# Substitutions in a nanobody designed against Cas2

The target is the CRISPR-associated endoribonuclease Cas2 from Gammaproteobacteria. The site combines one face of a helix, neighbouring β-strands and an acidic loop. The binder is a 125-residue nanobody.

Target sequence: MSQYIICYDISCAKRLRKAAKILQGVAIRVQKSVYLLVASERELKKCWQQLVSIVSDSEDLLTCYCVPAHSPLQMFGANVLQEGLFWSGLVEPIKANNMA

Starting nanobody: QVQLQESGGGLVQPGGSLRLSCAASGLIFDISIVGWFRQAPGKEREFVAMISDNGGRTDYADSVKGRFTISRDNGKNTVYLQMDSLKPEDTAVYYCAAAMVVTRRARRPSAYDSWGQGTQVTVSS

Predicted starting complex, target first:
């Protein structure tokens, strides 16, 4: 299992809703258009291929970064993290619903 | 971590050919875009060519169009740069780079987050 940040800038409302729907099923929303995915490489590839199939390479930006464990997190603004999510020095992996 | 390794550089006469390879391991290489960049002494790193994850889209710098061909074999986790009709101006260290991204700005080095160590290409009599 590894940690990935998937972020996007999608200009079409229909494509934006499709991307959010795909990511909401497998990942945790950190902020608007930014998701944390805790997954195997196989699971990442499946999710990525679904996203690539809906984005426009002429209008959109879609990026995936691999994030080392215990990477620091700094936040400003209102309390936007979901209950149980702590980025800075994460002691335990964030639970994914598809982990049986 | 993805590790990229270039090979195939060397010394060649003007008009000659070389084939560079960029190899990596892991599943994410075959879903990544790959670019080739080069850096001559005293110059900034410049874009050479790019190939999309499935090979369906390629891009070339104007200075190499018609002479260089980028291709990939995802079964071998390898991207190739075939360099024909080489000129002394092509002399540089050649780097491969990769990223999981969909972007129209793939000519920029900043689009890529994994880089090889480079392989020297020298075109001289």
């Amino acid at each position: 299992m590894s940690q990935y940040i998937i972020c996007y800038d999608i200009s079409c409302a229909k494509r934006l809703r499709k991307a959010a729907k795909i990511l909401q099923g497998v990942a945790i929303r950190v902020q608007k258009s930014v998701y944390l995915l805790v997954a195997s490489e196989r699971e990442l590839k499946k999710c990525w291929q679904q996203l690539v199939s809906i984005v426009s390479d002429s209008e959109d930006l879609l990026t995936c970064y691999c994030v080392p464990a215990h990477s620091p997190l700094q936040m400003f603004g209102a309390n936007v993290l979901q209950e149980g999510l702590f980025w800075s020095g994460l002691v335990e992996p964030i639970k994914a619903n598809n982990m049986a | 971590q993805v590790q990229l390794q270039e090979s195939g550089g060397g010394l060649v006469q003007p008009g000659g050919s070389l084939r560079l390879s960029c190899a990596a391991s892991g599943l994410i290489f075959d879903i990544s875009i790959v670019g080739w960049f080069r850096q001559a002494p005293g110059k900034e790193r410049e874009f050479v060519a790019m190939i999309s994850d499935n090979g369906g889209r390629t891009d070339y710098a104007d200075s190499v169009k018609g002479r260089f061909t980028i291709s990939r074999d995802n079964g071998k986790n390898t991207v190739y740069l075939q360099m024909d009709s080489l000129k002394p101006e092509d002399t540089a260290v050649y780097y491969c780079a990769a990223a999981m991204v969909v972007t129209r700005r793939a000519r920029r080095p900043s689009a890529y987050d994994s880089w090889g160590q480079g392989t020297q290409v020298t075109v001289s009599s």

All structures and binding effects here are computational predictions, not measurements. Numbering is sequential along each chain and follows no antibody scheme.

In the starting model, the nanobody's CDR1 lies against the target helix around K45 and W48. CDR3 runs alongside the target strand carrying L62 and C64, and CDR2 reaches the loop at target D57. Every substitution is in the nanobody, and each variant is built on and compared with the running best.

## S32T/D53G/V101I/D113N

This variant is predicted to be beneficial and becomes the running best. In CDR3, V101 touches target T63, and the longer I101 also reaches L61. Positions 32 and 53 make no lasting contact before or after, while N113 grazes only target Y65, where D113 also brushed C64. Extra hydrophobic contact at 101 is a plausible contributor, but the four substitutions cannot be separated.

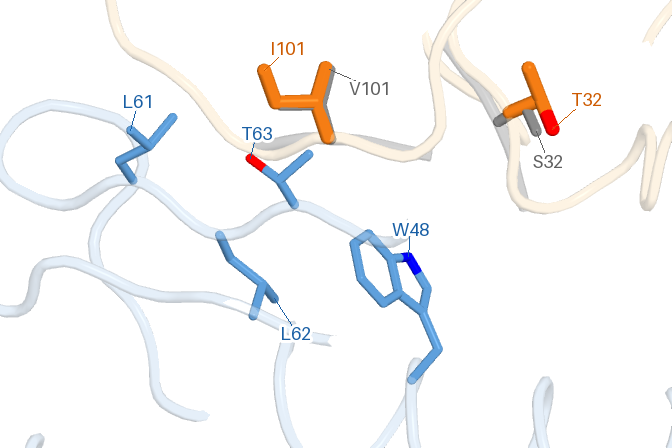
V101I and S32T with target W48, L61, L62 and T63; old side chains are gray, new ones orange and target residues blue. The close-ups each come from a single predicted structure, whose polar contacts are dashed; some don't hold up in repeat predictions, and the text doesn't count them.

## I31M/I101L

The pair is predicted to be strongly deleterious. M31 keeps isoleucine's contacts with target K45 and W48 and adds L44, while L101 holds L61 but loses T63. Both substitutions remove a β-branched side chain, so shape may matter here as well as hydrophobicity.

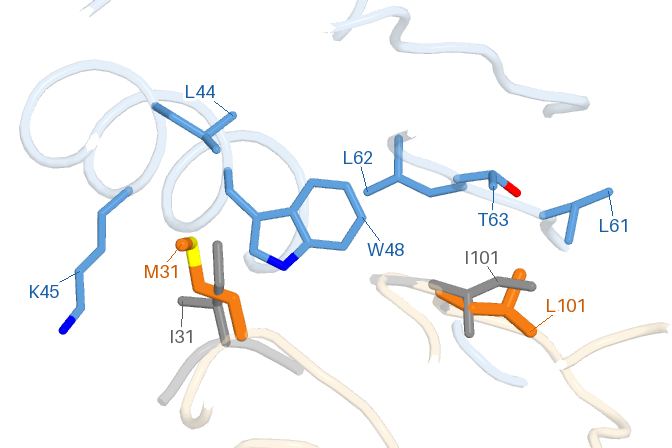
I31M and I101L beside target L44, K45, W48, L61 and T63.

## D30Y/M100G/R104G/N113L

Together these are predicted to be strongly deleterious, and the complex can no longer be modelled reliably. D30 had formed a salt bridge with target K45. M100 had nestled against L44, W48 and C64, with a backbone hydrogen bond to C64, and R104 had engaged D57 and S58. N113 was marginal. Losing a charge pair while adding two flexible glycines to CDR3 probably removes too much support.

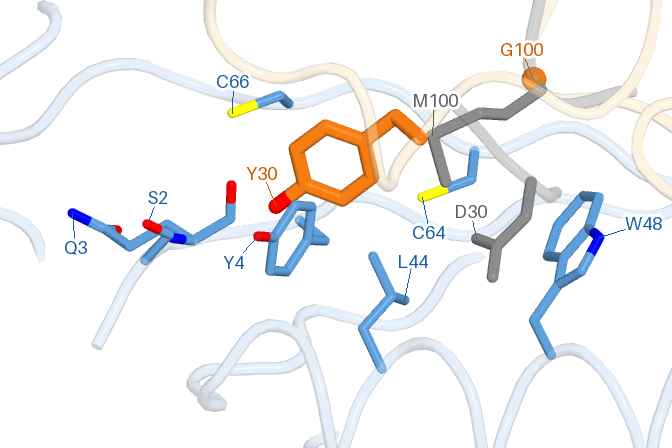
M100G and D30Y laid onto the earlier design's pose, near target Y4, L44, W48 and C64.

## I31Y/R104N

This variant is predicted to be deleterious. Y31 still touches target K45 and W48 and adds a hydrogen bond to Q49. N104 retains the backbone bond to target D57 and the contact with S58, and gains a bond to the S58 backbone. These contacts do not explain the decline, though removing a positive charge beside an acidic loop could contribute.

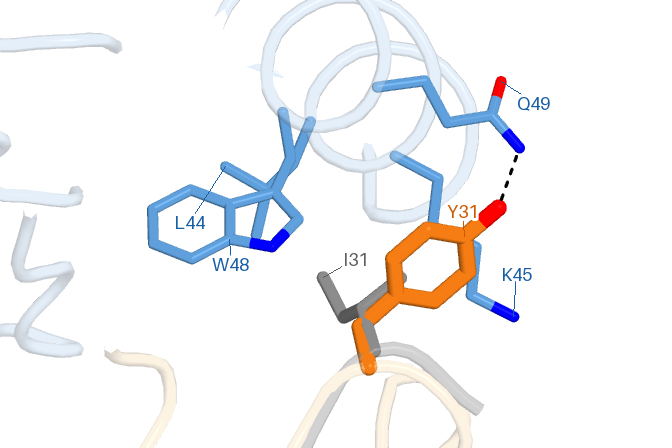
I31Y with target L44, K45, W48 and Q49.

## V102Y/T103L

The predicted effect is strongly deleterious, with no dependable binding position. V102 had fitted against target V55, D57 and L62 while pairing its backbone with L62, whereas T103 only skimmed D57, D60 and L61. A tyrosine ring may be too large for the space valine fills.

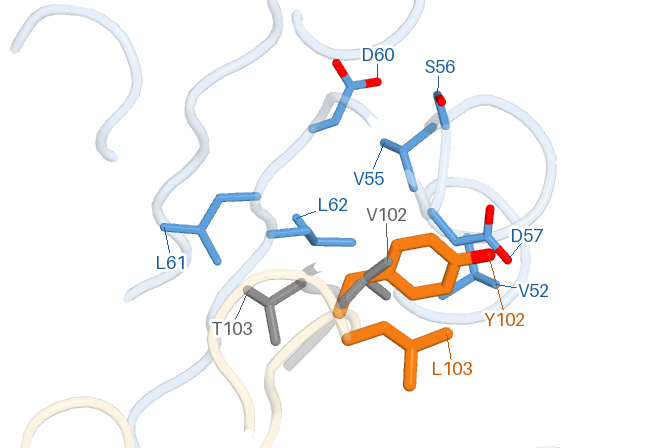
V102Y and T103L near target V55, D57, D60, L61 and L62.

## I33Q/G56R

These substitutions are predicted to be beneficial and are carried forward. Neither position, in CDR1 and CDR2 respectively, touches the target consistently before or after. Direct contacts therefore offer no explanation, although a change in loop conformation or overall charge might.

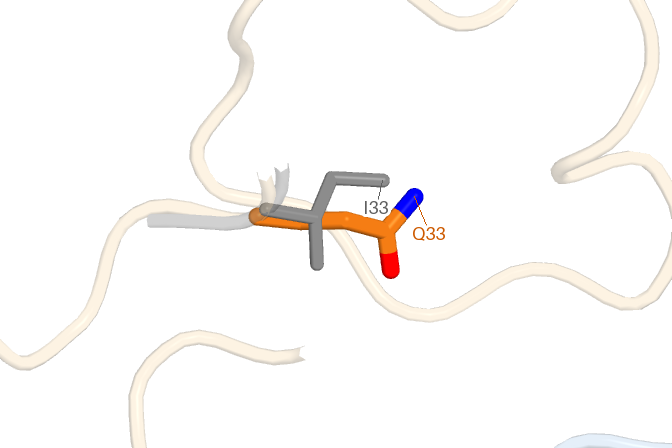
I33Q, with no target residue close enough to draw.

## I31L/V102T

This combination is predicted to be strongly deleterious. In the running best, I31 touches target L44, K45 and W48, and L31 gives up L44. T102 keeps the backbone pairing with target L62 and adds another hydrogen bond there, but loses V55 and D57. Nanobody T103 settles against L61. Threonine is nearly valine's shape, so its polar hydroxyl may be a poor trade for a methyl group here.

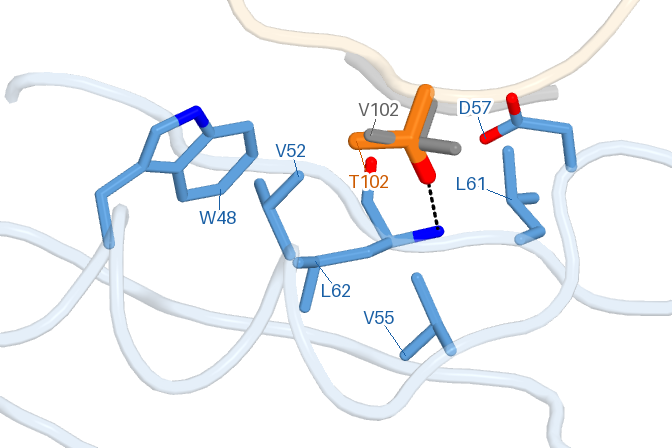
V102T among target W48, V52, V55, D57, L61 and L62.

## I31F/M100Q

The pair is predicted to be strongly deleterious and leaves the binding mode uncertain. Both I31 and M100 had leaned on target W48. A rigid ring at 31 could crowd that tryptophan, and a polar amide at 100 may suit it less well than methionine does.

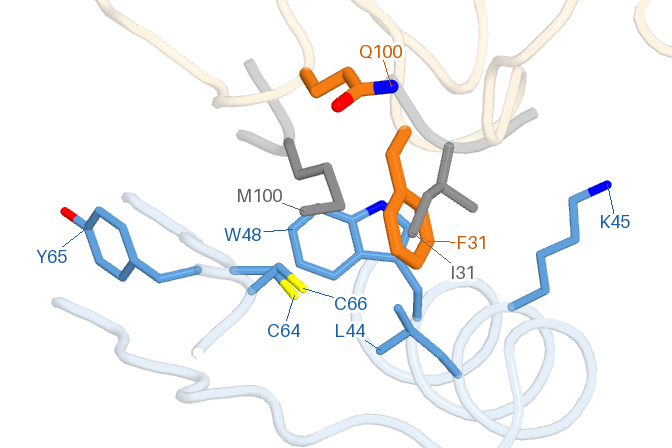
I31F and M100Q around target L44, K45, W48 and C64.

## M100N/I101M/V102Y/T103Y

Replacing this CDR3 stretch is predicted to be strongly deleterious, and no trustworthy complex emerges. The original residues followed the target strand, with backbone bonds from M100 to C64 and V102 to L62, and I101 against L61. A polar residue at 100 and two bulky rings plausibly upset that pairing.

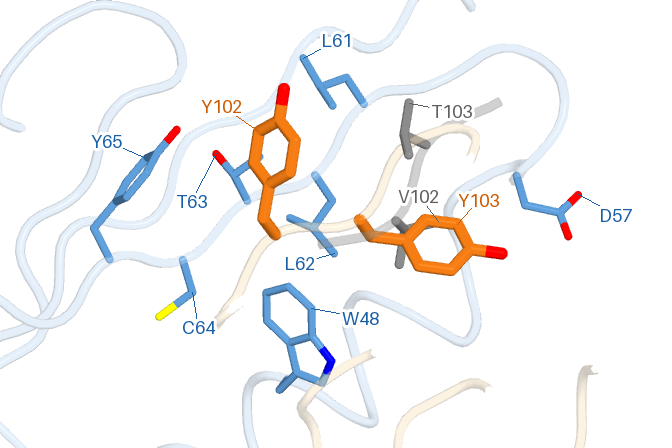
V102Y and T103Y laid onto the earlier design's pose, near target D57 and L61 through Y65.

## R57Y/V102L

Here the prediction is strongly deleterious. Nanobody Y57 still touches target D57 but cannot form arginine's salt bridge, and nanobody R104 now makes one with that aspartate. L102 keeps its backbone bond to target L62 and its D57 contact, but exchanges side-chain contacts with V55 and L62 for V52. T103 gains L61. Either the lost charge or leucine's altered fit could be responsible.

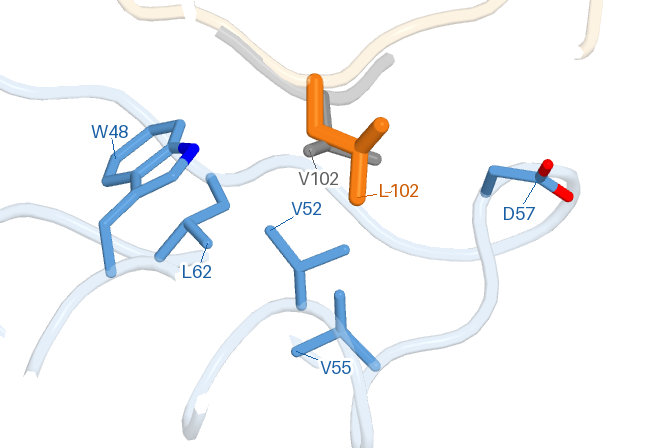
V102L with target W48, V52, V55, D57 and L62.

## I31M/M100K

This variant is predicted to be strongly deleterious, and its placement on Cas2 is unreliable. I31 and M100 had both covered target W48. Lysine is roughly as long as methionine, but it would bring a charge into this hydrophobic patch, probably at a desolvation cost.

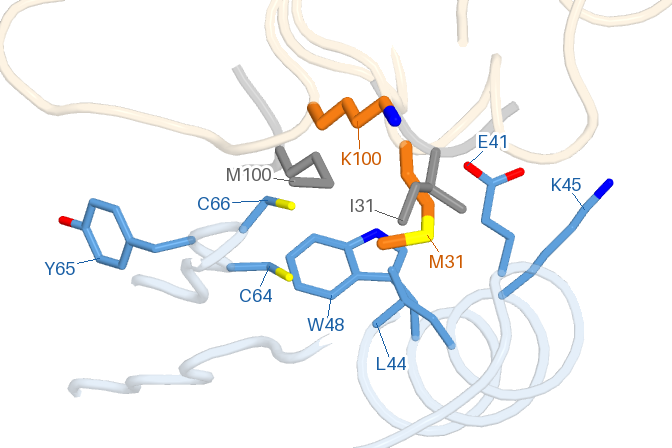
I31M and M100K near target L44, K45, W48 and C64.

## D30Q/I31F

Changing these CDR1 neighbours is predicted to be strongly deleterious, and the model finds no convincing arrangement. Glutamine lacks the charge that paired D30 with target K45. Phenylalanine may also be too bulky for I31's place against L44, K45 and W48.

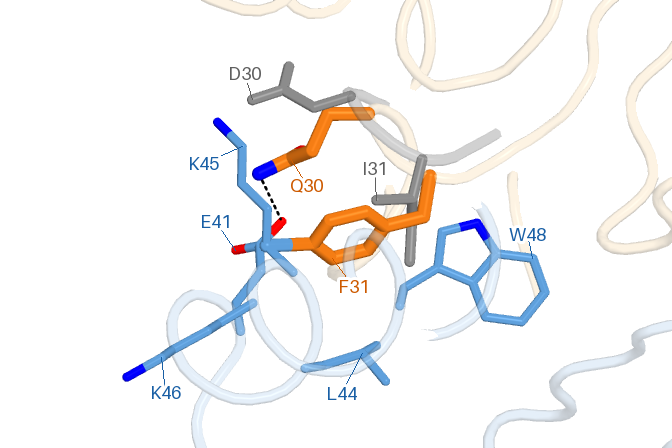
I31F and D30Q beside target E41, L44, K45 and W48.

## M100F/T103N

These two are predicted to be strongly deleterious. F100 preserves methionine's contacts with target W48 and C64, including the backbone bond, and adds L44. N103 rests against target L61, which threonine only grazed. The contacts leave this result unexplained, a reminder that touching more residues need not mean fitting better.

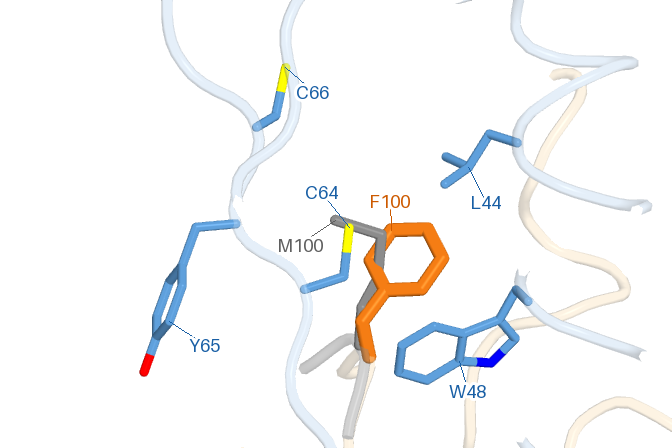
M100F with target L44, W48, C64, Y65 and C66.

## I28D/V102K

The predicted outcome is strongly deleterious, without a credible bound structure. In the running best, I28 lies against target Y4, E41 and K45, and V102 against V55, D57 and L62. Both substitutions put charge where a nonpolar side chain sat, and D28 might also repel target E41.

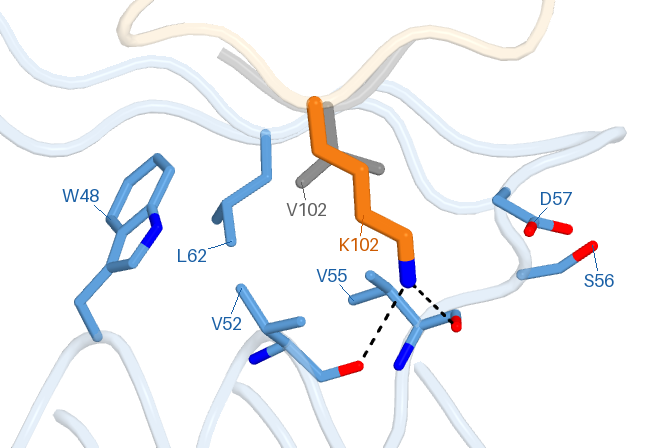
V102K near target W48, V52, V55, D57 and L62.

## I28P/R107S

This pair is predicted to be neutral, so the running best stays. P28 keeps target E41 but loses Y4 and K45, and position 107 has no persistent contact with either side chain. Some of I28's contacts thus seem dispensable, unless R107S compensates.

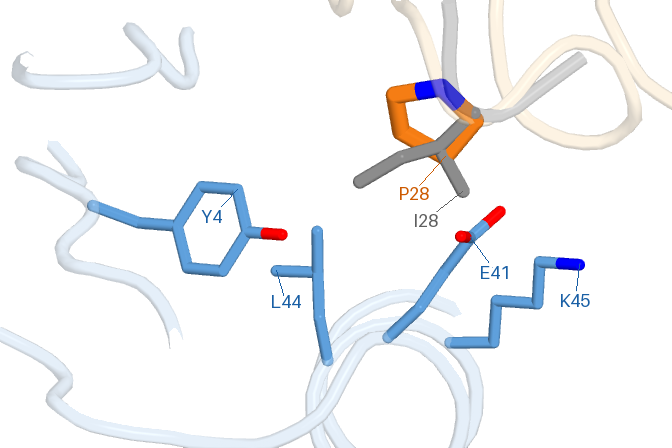
I28P beside target Y4, E41, L44 and K45.

## A106P/A111S

These CDR3 substitutions are predicted to be beneficial and join the running best. Neither position has a regular target contact before or after, but nanobody R104 now also touches target E59. Proline restricts the backbone and may help orient R104 toward the acidic loop, though its effect is not separated from that of A111S.

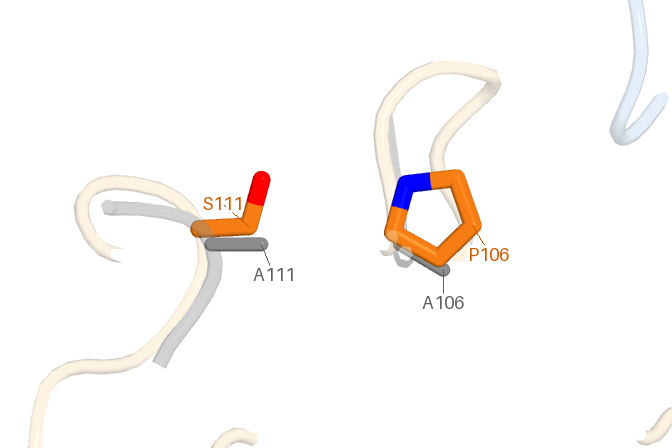
A106P and A111S, with no target residue close enough to draw.

## T32S/Q33M/N54D/S110A

The set is predicted to be neutral and is not kept. None of these positions engages the target consistently, yet contacts shift elsewhere. Nanobody L27 gains a backbone hydrogen bond to target E41, and M100 regains L44 and W48. Meanwhile I31 loses L44, and D30 loses its salt bridge to K45. The gains and losses may roughly cancel.

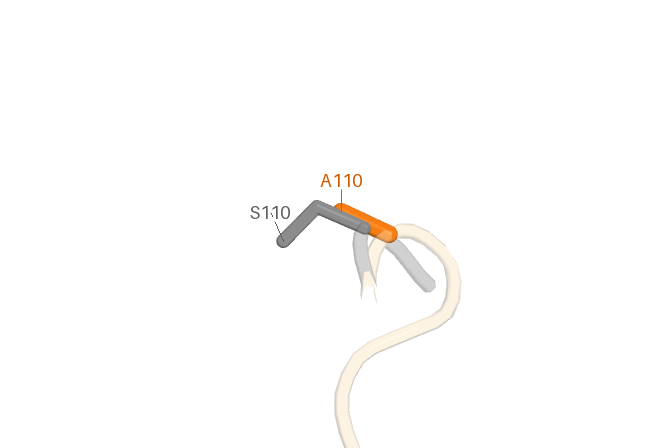
S110A, with no target residue close enough to draw.

## I28F/D30G

This variant is predicted to be strongly deleterious, with no well-defined complex. I28 had been touching target Y4, E41, L44 and K45, and D30 had paired with K45. The larger ring may crowd the helix, while glycine removes the charge and could loosen CDR1.

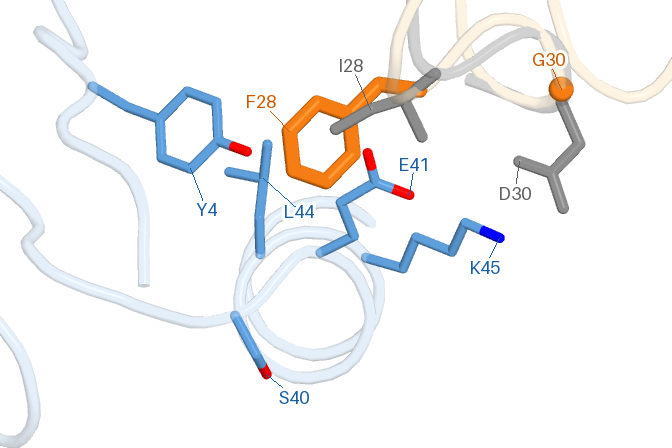
I28F and D30G laid onto the earlier design's pose, near target Y4, E41, L44 and K45.

## I28L/D30F/I31M/M100A

The combination is predicted to be strongly deleterious, and the binding geometry is unresolved. It reshapes both isoleucines facing the target helix, removes D30's charge beside K45 and truncates M100 next to C64. The cost may be spread across several of these changes.

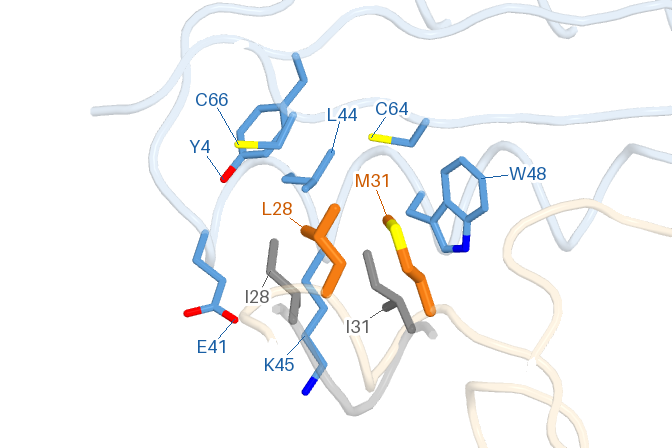
I28L and I31M near target Y4, E41, L44, K45 and W48.

## The resulting design

The overall best carries S32T/I33Q/D53G/G56R/V101I/A106P/A111S/D113N. It is predicted to be much better than the starting nanobody, and its interface is modelled with confidence.

Final sequence: QVQLQESGGGLVQPGGSLRLSCAASGLIFDITQVGWFRQAPGKEREFVAMISGNGRRTDYADSVKGRFTISRDNGKNTVYLQMDSLKPEDTAVYYCAAAMIVTRRPRRPSSYNSWGQGTQVTVSS

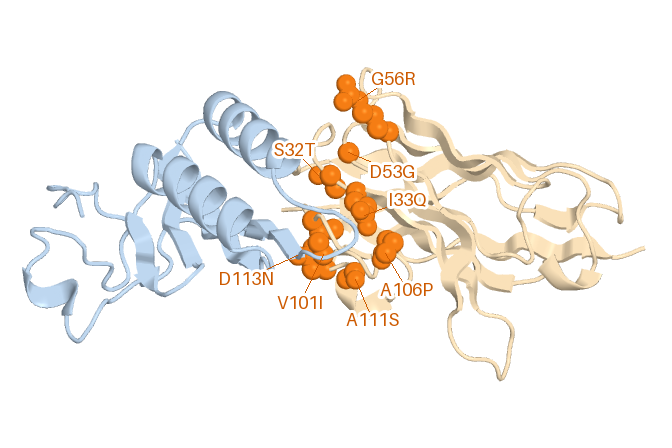
The whole final complex, with the target pale blue, the nanobody pale orange and side chains that differ from the start as orange spheres.

## What Cas2 wants from a binder

The predictions favor a CDR3 that pairs with the target strand, through backbone bonds from M100 to C64 and V102 to L62. They favor flexible, nonpolar methionine at 100, isoleucine at 101 against target L61 and T63, and small, hydrophobic valine at 102 against V55 and L62. On the helix, they favor I31 against target L44 and W48, with I28 nearby, where proline also appears tolerated.

Complementary charges flank this core. Nanobody D30 pairs with target K45, although one neutral variant loses that bridge. Nanobody R57 pairs with target D57, and R104 lies along the same acidic loop.

The predictions argue against charged, polar or aromatic replacements at 100 and 102, and against removing the flanking charges. Every variant altering 30, 31, 100 or 102 is predicted to be deleterious, even with conservative swaps, though none was tested alone. The predicted gains come from variants that preserve these residues and mostly change loop positions outside direct contact.